# Antibody variants against a Caudoviricetes DNA binding protein

The target was a DNA binding protein from Caudoviricetes, with the sequence: MTMQHSTAEKRKRAERLVENLPDMLTASEVMEFFRVSRTTVGEWLKNGSLPGSMKIGRDWRIPKTDIIDLAIKMYGNTEETGEED

The starting Fv, numbered sequentially along its heavy (H:) and light (L:) chains, was: VH: EVQLVESGAEVKKPGASVKVSCKASGYTFTSASMHWVRQAPGQRLEWMGWIFPKYGVTKYSQKFQDRVTITRDTSASTAYMELSSLRSEDTAIYYCARDREIDDDDEDDDSIPFIEYWGQGTLVTVSS VL: QSALTQPASVSGSPGQSITISCTGTSSIYGGLDDLSWFQQHPGKAPKLMLYDVSKRASGVSSRFSGSKSGNTASLTISGLQAEDEADYYCSSLGNNNLDVFGGGTKLTVL

Modelled complex:
């Protein structure tokens, strides 16, 4: 079963999920949160999905606001699963 | 080396709550996520939720989100799962399980996070 | 409908090869690229066998191999031994960013 959510509702859900995250995240913290590979995070950094990010030496600093915006975009393509139902 | 030691078996009545602990050792507790997974007798593994201990961020299965609370105490290197409003159907073995650690310094490690280590399981029996 | 579908049981004789399938629905994120396999003997916690479809966990015999094609991942056990008799579970990330386990497959060694 697929539910459609308004952008405002998607943003509220995304903000609740990230509430306790720091203002800036490392690439590995993004990997943990989204359960994706380092290559996937690298693609997001290259294709502008995380536009406020800065590279300091080898380390990325990814703003929480980019994480919120990415989560909203992903929820636009995500179905709620009733797998246990 | 890595160990996840869960609290002892519990017997509860319907309507009560249970809080299972999972004490971690052999690694930096805040560096890896922890899952909770249960298994009723003769049944499949069932994912309940997840915590990233560094920040206390949680995710919950939709099935359990109204009754489960996952927490941690970083000073004790311990994760907790509390399940409330217990029913007989909640009789199960409850496992904690740790994701592999992600090393920020290893750019060549492209593995997706995966569950690597499991606790021994805690039997929770719900009966009148 | 489970998001990850496994056969309820498979069987084989010692020395044979067997394959256990795990088929994902549209509810699975990333096309099973993160697919893990776990072995569970009675009364024991699950043990990680494979991750990222085909990578063997530390200490796991090369008799265990993994692959995927389309929406179906496969665990293949060659040179089947009595101790391989166990339950096998696949797991992967769902589209809602929550983990999912398959229903499990009981392997019997005859």
């Amino acid at each position: 079963m697929t539910m459609q959510h308004s952008t405002a509702e998607k943003r509220k859900r995304a903000e609740r999920l990230v509430e306790n995250l720091p203002d800036m995240l490392t690439a590995s913290e993004v990997m943990e949160f989204f359960r994706v590979s380092r290559t996937t995070v690298g693609e997001w950094l290259k294709n502008g999905s995380l536009p406020g990010s800065m590279k300091i030496g080898r380390d990325w600093r990814i703003p929480k606001t980019d994480i919120i915006d990415l989560a909203i975009k992903m929820y636009g393509n995500t179905e709620e699963t009733g797998e246990e139902d | 080396e890595v160990q996840l030691v869960e609290s002892g078996a519990e017997v509860k009545k319907p309507g009560a709550s249970v809080k299972v602990s999972c004490k971690a050792s052999g690694y930096t507790f805040t560096s890896a996520s922890m899952h909770w997974v249960r298994q009723a007798p003769g049944q499949r593994l069932e994912w309940m939720g997840w915590i990233f201990p560094k920040y206390g961020v949680t995710k919950y299965s939709q099935k359990f989100q109204d009754r489960v609370t996952i927490t941690r105490d970083t000073s004790a290197s311990t994760a907790y799962m509390e399940l409330s409003s217990l029913r007989s159907e909640d009789t199960a073995i409850y496992y904690c399980a740790r994701d592999r650690e992600i090393d920020d310094d290893d750019e060549d490690d492209d593995s997706i996070p995966f569950i690597e280590y499991w606790g021994q399981g805690t039997l929770v029996t719900v009966s009148s | 409908q489970s998001a990850l579908t496994q056969p309820a049981s498979v069987s084989g004789s010692p020395g044979q090869s067997i394959t256990i399938s795990c088929t994902g629905t549209s509810s699975i994120y990333g096309g099973l690229d993160d697919l893990s396999w776990f072995q569970q003997h009675p009364g024991k916690a699950p043990k990680l066998m494979l991750y990222d479809v085909s990578k063997r966990a530390s200490g796991v015999s090369s008799r265990f191999s993994g692959s995927k094609s389309g929406n179906t991942a496969s665990l293949t056990i060659s040179g089947l031994q009595a101790e391989d008799e166990a339950d096998y579970y696949c797991s992967s990330l769902g589209n809602n960013n929550l983990d999912v386990f398959g229903g499990g497959t009981k392997l019997t060694v005859l």

All structures and binding outcomes were predicted, and none was measured.

## 1. Substitutions in CDR-H2 and CDR-L3

If tested together, H:p.Lys54Gly, H:p.Tyr55Arg and L:p.Val100Gly were expected to come out far behind the baseline, initially the starting design. No reliable binding mode emerged. H:Lys54 had formed a salt bridge with Glu29 (unprefixed residues are the target's), while H:Tyr55 had hydrogen-bonded to this helical glutamate and rested against Pro22. Disturbing both probably mattered more than losing L:Val100, which only grazed Glu83.

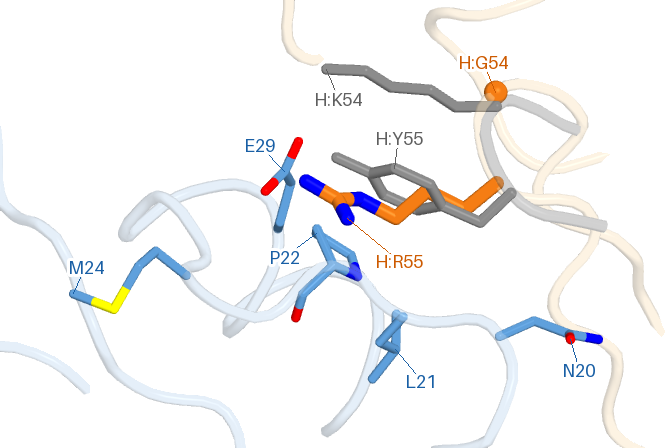
H:p.Tyr55Arg and H:p.Lys54Gly overlaid on the baseline pose near Pro22 and Glu29, with old side chains gray, new ones orange and target residues blue. In every panel, a dashed line is a polar contact in that particular model; the text counts only contacts that most of the models share.

## 2. Substitutions in CDR-H1 and CDR-H3

Introduced into the binder, H:p.Ser33Arg and H:p.Asp104Glu severely compromised the predicted affinity. The original residues had hydrogen-bonded to Glu32 and Ser28, respectively. The variant could not be placed reliably, perhaps because longer side chains did not fit these close polar contacts.

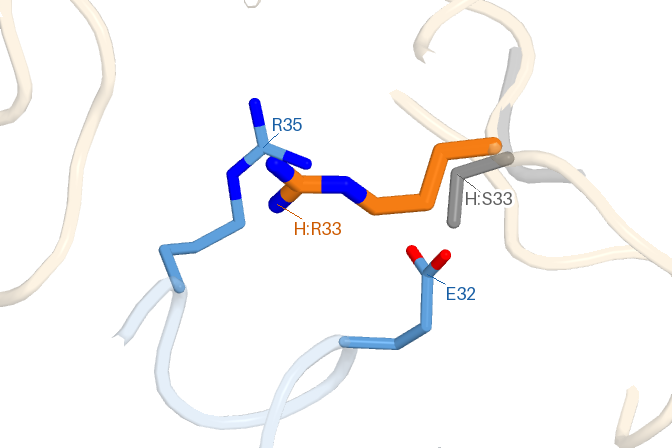
H:p.Ser33Arg overlaid on the baseline pose beside Glu32 and Arg35.

## 3. Substitutions in CDR-H1 and CDR-H3

Relative to the baseline, H:p.Ser33Ala with H:p.Asp99Glu weakened the modelled association and left the binding mode uncertain. Alanine lacked the hydroxyl that had bonded to Glu32. Glutamate lengthened an acid that had paired with Arg35 but also lay near the like-charged Glu32. Either change could have been responsible.

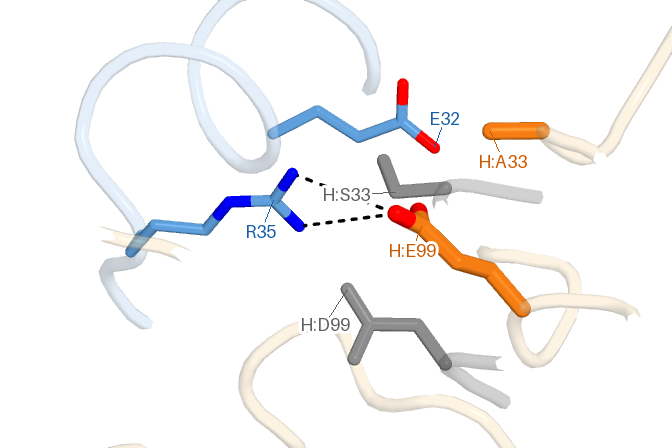
H:p.Asp99Glu and H:p.Ser33Ala beside Glu32 and Arg35.

## 4. Substitutions in CDR-H1 and CDR-H3

A variant carrying H:p.His35Lys and H:p.Asp106Leu was expected to finish far behind the baseline, and it adopted no dependable orientation. H:His35 had hydrogen-bonded to Arg35, which a lysine might repel. H:Asp106 had only brushed Arg38, though its charge may have suited that neighbour.

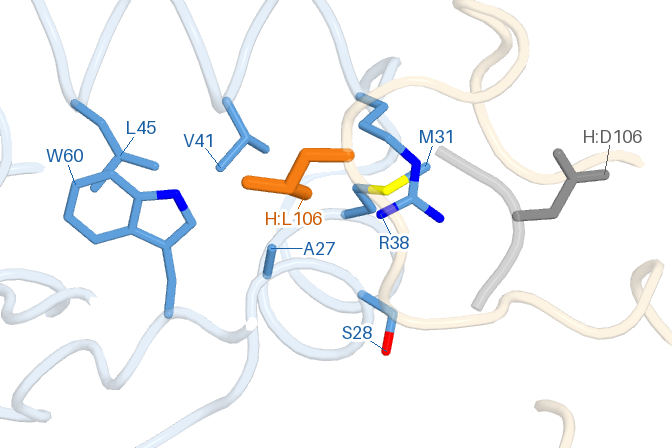
H:p.Asp106Leu overlaid on the baseline pose near Ser28, Met31 and Arg38.

## 5. Substitutions in CDR-H2 and CDR-L1

Once introduced, H:p.Gly56Asn, L:p.Tyr29Arg and L:p.Asp34Thr improved the predicted affinity, and this variant became the baseline. L:Tyr29 had lain against Met74, whereas the arginine hydrogen-bonded to the backbone of Arg35. H:56 still only skimmed Asn20, and L:34 had no persistent partner.

Elsewhere, L:Asn97 gained hydrogen bonds to Tyr75, Arg35 and the Phe34 backbone. These may have outweighed losses that included the bond from H:His35 to Arg35, but no single substitution could be credited.

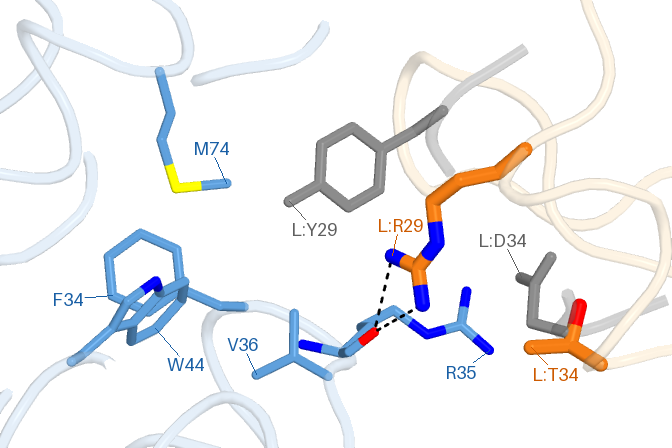
L:p.Tyr29Arg and L:p.Asp34Thr near Phe34, Arg35 and Met74.

## 6. Substitutions in CDR-H1, CDR-H2 and CDR-L1

Compared with the new baseline, H:p.Ala32Trp, H:p.Tyr55Ser and L:p.Arg29Glu greatly weakened the modelled association. No convincing complex was obtained. Serine was probably too small to replace the tyrosine against Leu21, Pro22 and Glu29, and glutamate could not donate the arginine's bond to the Arg35 backbone. Tryptophan added bulk at a position without lasting target contact.

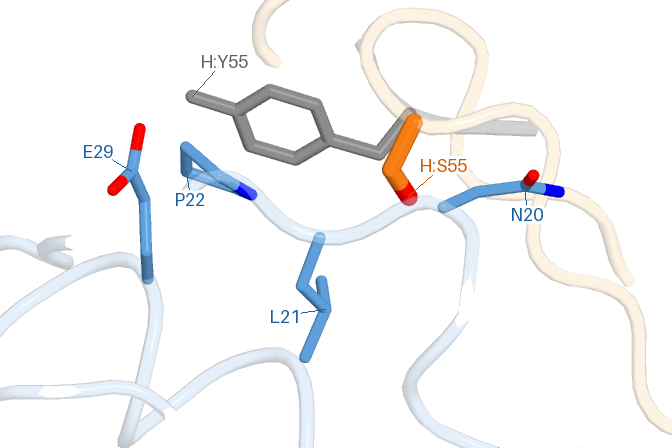
H:p.Tyr55Ser overlaid on the baseline pose beside Leu21, Pro22 and Glu29.

## 7. Substitutions in CDR-H1, CDR-H2 and CDR-L3

If tested, H:p.Ala32Glu with H:p.Val57Tyr and L:p.Asn96Phe was predicted to fall far behind the baseline. The new glutamate approached the target's Glu32, suggesting repulsion. The larger H:Tyr57 kept the valine's contact with Phe33 but exchanged Leu21 for Leu17. L:Phe96 gained only a glancing contact with Met74, and L:Asn97 lost its backbone hydrogen bond to Arg35.

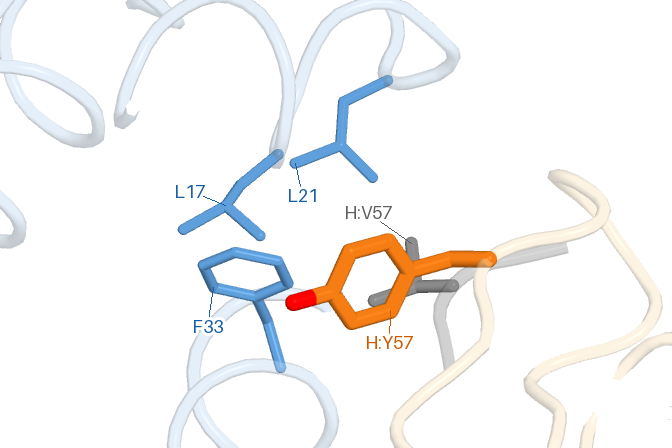
H:p.Val57Tyr among Leu17, Leu21 and Phe33.

## 8. Substitutions in CDR-H2 and CDR-L3

Placed in the binder, H:p.Tyr55Arg and L:p.Asn97Ser sharply reduced the computed affinity, leaving no trustworthy binding geometry. Arginine offered a charge complementary to Glu29, but no ring to cover Leu21 and Pro22. Serine shortened a residue that had bonded to Phe34, Arg35 and Tyr75, so both sites may have suffered.

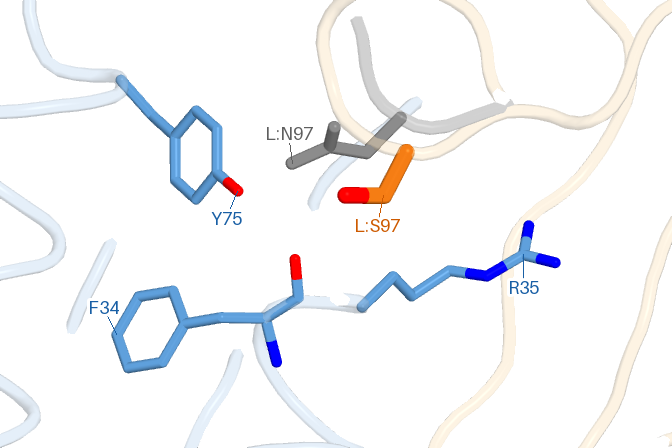
L:p.Asn97Ser overlaid on the baseline pose near Phe34, Arg35 and Tyr75.

## 9. Substitutions in CDR-H2 and CDR-H3

Relative to the baseline, H:p.Pro53Thr with H:p.Ile112Val strengthened the predicted association, and both were carried forward. H:53 made no sustained target contact before or after. The smaller H:Val112 stayed against Val36 and Ser37 but released Arg35.

H:Ser33 added packing and a backbone hydrogen bond to Glu32, H:His35 regained Arg35, and H:Asp99 no longer crowded Glu32. L:Asn97, however, lost its bonds to Arg35 and Tyr75. Replacing the rigid proline may have let the heavy-chain loops settle, although its effect was not isolated.

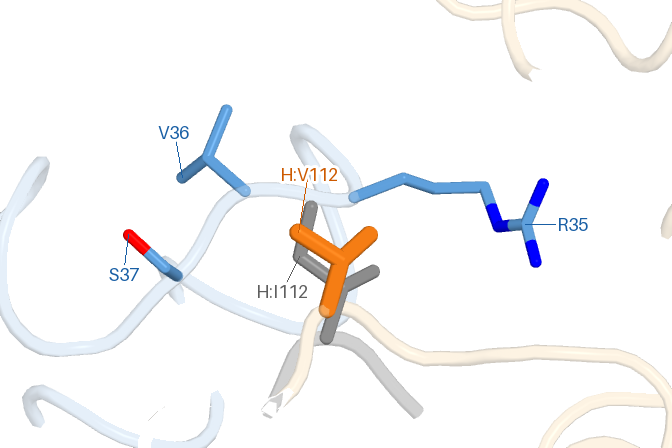
H:p.Ile112Val beside Arg35, Val36 and Ser37.

## 10. Substitutions in CDR-H3, CDR-L1 and CDR-L3

On testing, H:p.Asp99Arg, L:p.Ser27Pro and L:p.Asp99Glu together were expected to trail the baseline. H:99 switched its salt bridge from Arg35 to Glu32, L:Glu99 kept its bridge to Arg35, and L:27 remained uninvolved. H:Asp104 gained a bridge to Arg38, but H:His35 and H:Trp50 both lost Arg35. The added positive charge may have unsettled that target arginine.

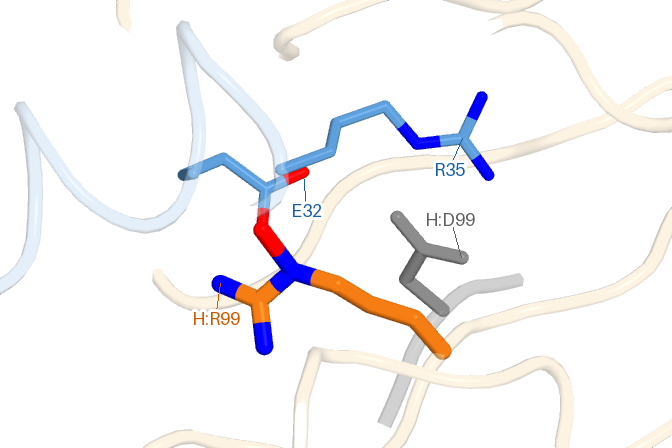
H:p.Asp99Arg with Glu32 and Arg35.

## 11. Substitutions in CDR-H1, CDR-H2 and CDR-H3

Introduced together, H:p.Ser31Val, H:p.Lys54Glu and H:p.Asp110Gly compromised the predicted affinity. H:31 stayed marginal to Glu32, while charge reversal at H:54 abolished the salt bridge with Glu29. H:Asp110 had hydrogen-bonded to Thr39 and the backbone of Arg38 and Thr39, at a helix start where an acid is generally favourable. Glycine merely skirted Ser37 and Thr39. Both polar losses plausibly contributed.

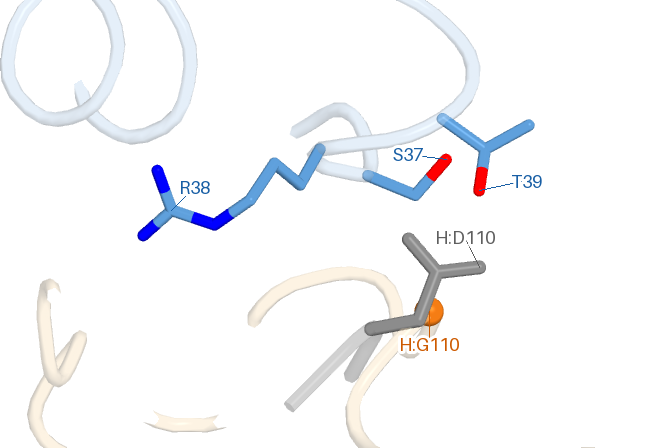
H:p.Asp110Gly beside Ser37, Arg38 and Thr39.

## 12. Substitutions in CDR-H2 and CDR-L1

Against the baseline, H:p.Tyr55Ile with L:p.Ser27Gly weakened the modelled association substantially. Isoleucine kept Leu21 and reached Phe33, but gave up Pro22 and all contact with Glu29. H:Ser33, H:His35 and H:Phe52 also lost contacts. Because L:27 stayed clear of the target, the tyrosine was the likelier loss, suggesting that hydrophobicity alone could not replace its ring and hydroxyl.

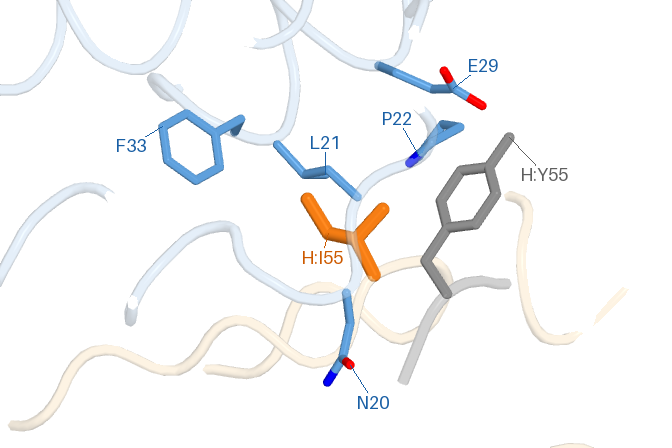
H:p.Tyr55Ile near Leu21, Pro22, Glu29 and Phe33.

## 13. Substitutions in CDR-H1

If tested, H:p.Ala32Gln with H:p.His35Tyr was expected to come out behind the baseline. H:32 remained peripheral to Glu32, and the tyrosine preserved the hydrogen bond to Arg35 while also leaning on it. However, H:Ile102 lost Ser28 and Met31, and H:Asn56 lost its backbone bond to Asn20. The extra bulk may have displaced neighbouring loops.

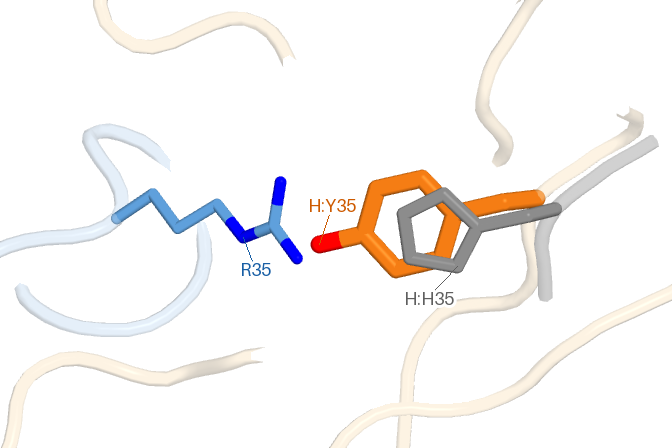
H:p.His35Tyr beside Arg35.

## 14. Substitutions in CDR-H2, CDR-H3 and CDR-L1

In the binder, H:p.Asn56Asp, H:p.Ile102Leu and L:p.Arg29Ile roughly conserved the predicted affinity, and the baseline was retained. H:56 kept its bond to Asn20, which used the binder's backbone. Leucine held Met31 and Glu32 but not Ser28, and L:Ile29 lost the bond to Arg35. The Fv shifted, and new contacts from H:Trp50 and H:Asp104 possibly offset losses at H:Asp110 and H:Val112.

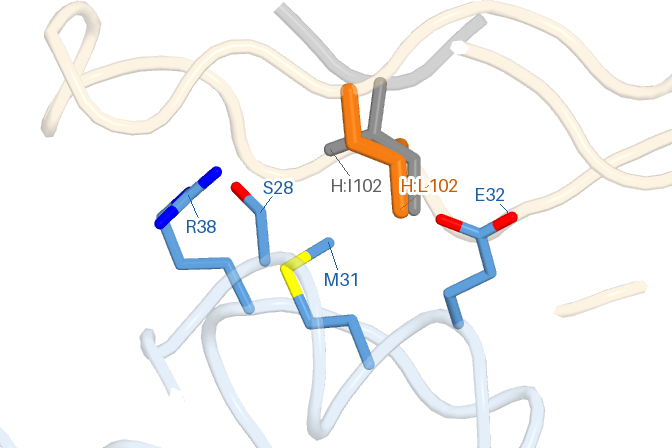
H:p.Ile102Leu near Ser28, Met31 and Glu32.

## 15. Substitutions in CDR-H1 and CDR-H2

Relative to the baseline, H:p.Ser33Ala with H:p.Phe52Tyr weakened the computed association. Alanine lost the serine's hydrogen bonding and scarcely reached Glu32. H:Phe52 had nestled among Leu21, Glu29, Glu32 and Phe33, whereas tyrosine retained only Glu32, perhaps because its hydroxyl did not suit this partly apolar site. H:Asp99 again approached Glu32, and H:His35 released Arg35.

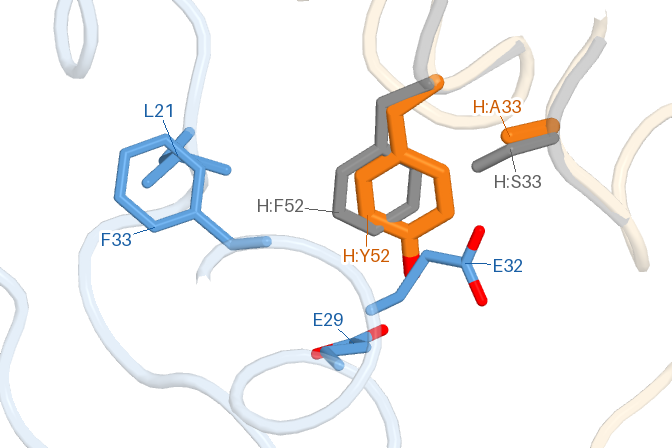
H:p.Phe52Tyr and H:p.Ser33Ala with Leu21, Glu29, Glu32 and Phe33.

## 16. Substitutions in CDR-H3 and CDR-L1

If tested, H:p.Asp99Ala, H:p.Val112Ala and L:p.Leu35Ala together were predicted to finish about level with the baseline, which was kept. H:Ala99 lost the salt bridge to Arg35, H:Ala112 kept Val36 but not Ser37, and L:35 remained out of contact. H:His35 and H:Pro113 also lost bonds to Arg35. A new bridge from H:Asp104 to Arg38 may have compensated, as may removing an acid from near Glu32.

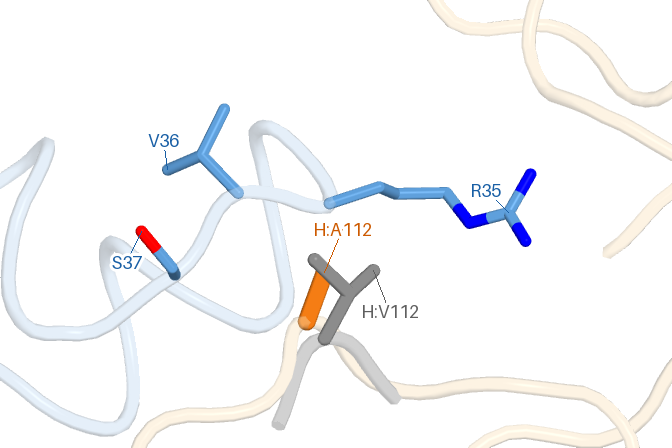
H:p.Val112Ala beside Arg35, Val36 and Ser37.

## 17. Substitutions in CDR-H3 and CDR-L1

Introduced into the binder, H:p.Val112Ile, L:p.Arg29Tyr and L:p.Leu35Val left the predicted affinity essentially unchanged and were not adopted. Isoleucine covered Val36 and Ser37 as valine had, tyrosine lost the bond to the Arg35 backbone, and L:35 still had no partner. Since H:112 and L:29 had reverted to their starting residues, the earlier gains may have owed more to the accompanying substitutions.

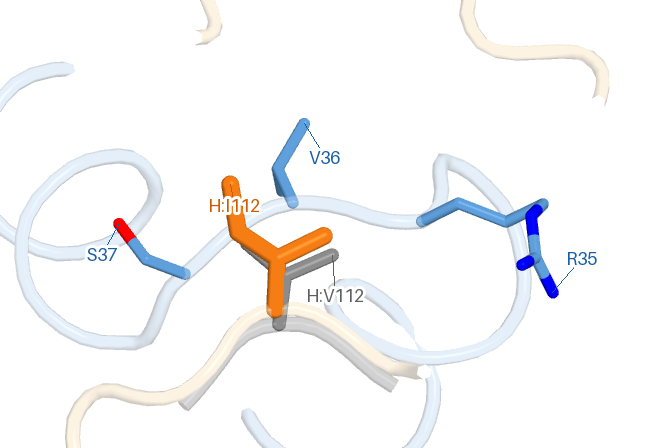
H:p.Val112Ile beside Arg35, Val36 and Ser37.

## What the predictions favoured

Variant 9 was the best design, with a confidently modelled interface and far stronger predicted binding than the start. It carried H:p.Pro53Thr, H:p.Gly56Asn, H:p.Ile112Val, L:p.Tyr29Arg and L:p.Asp34Thr.

Its sequence was: VH: EVQLVESGAEVKKPGASVKVSCKASGYTFTSASMHWVRQAPGQRLEWMGWIFTKYNVTKYSQKFQDRVTITRDTSASTAYMELSSLRSEDTAIYYCARDREIDDDDEDDDSVPFIEYWGQGTLVTVSS VL: QSALTQPASVSGSPGQSITISCTGTSSIRGGLDTLSWFQQHPGKAPKLMLYDVSKRASGVSSRFSGSKSGNTASLTISGLQAEDEADYYCSSLGNNNLDVFGGGTKLTVL

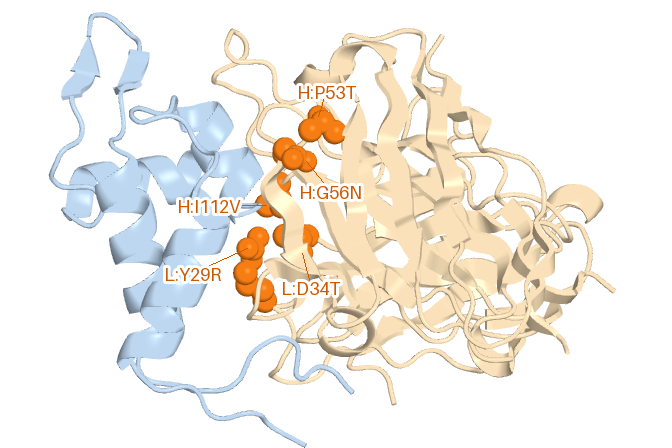
The final complex, with the target pale blue, the binder pale orange and side chains differing from the start as orange spheres.

Because substitutions always came in combination, preferences at single positions remained inferences. Against Leu21, Pro22 and the helix from Glu29 to Phe33, the predictions favoured tyrosine at H:55, phenylalanine at H:52, a compact valine at H:57, lysine at H:54 for Glu29, and a small hydroxyl at H:33 for Glu32. Every variant replacing H:Tyr55 fared far worse.

Around Arg35, they favoured histidine at H:35, an acid at L:99 and asparagine at L:97, with H:Asp110 holding the adjacent helix start. Aliphatic residues suited H:102 and H:112, with some latitude in shape, and neither H:Asp99 nor L:Arg29 appeared indispensable.

The changes to avoid were larger residues at H:32, H:33 and H:35, added acids facing Glu29 or Glu32, added positive charge beside Arg35, and loss of the hydroxyl at H:33 or H:55.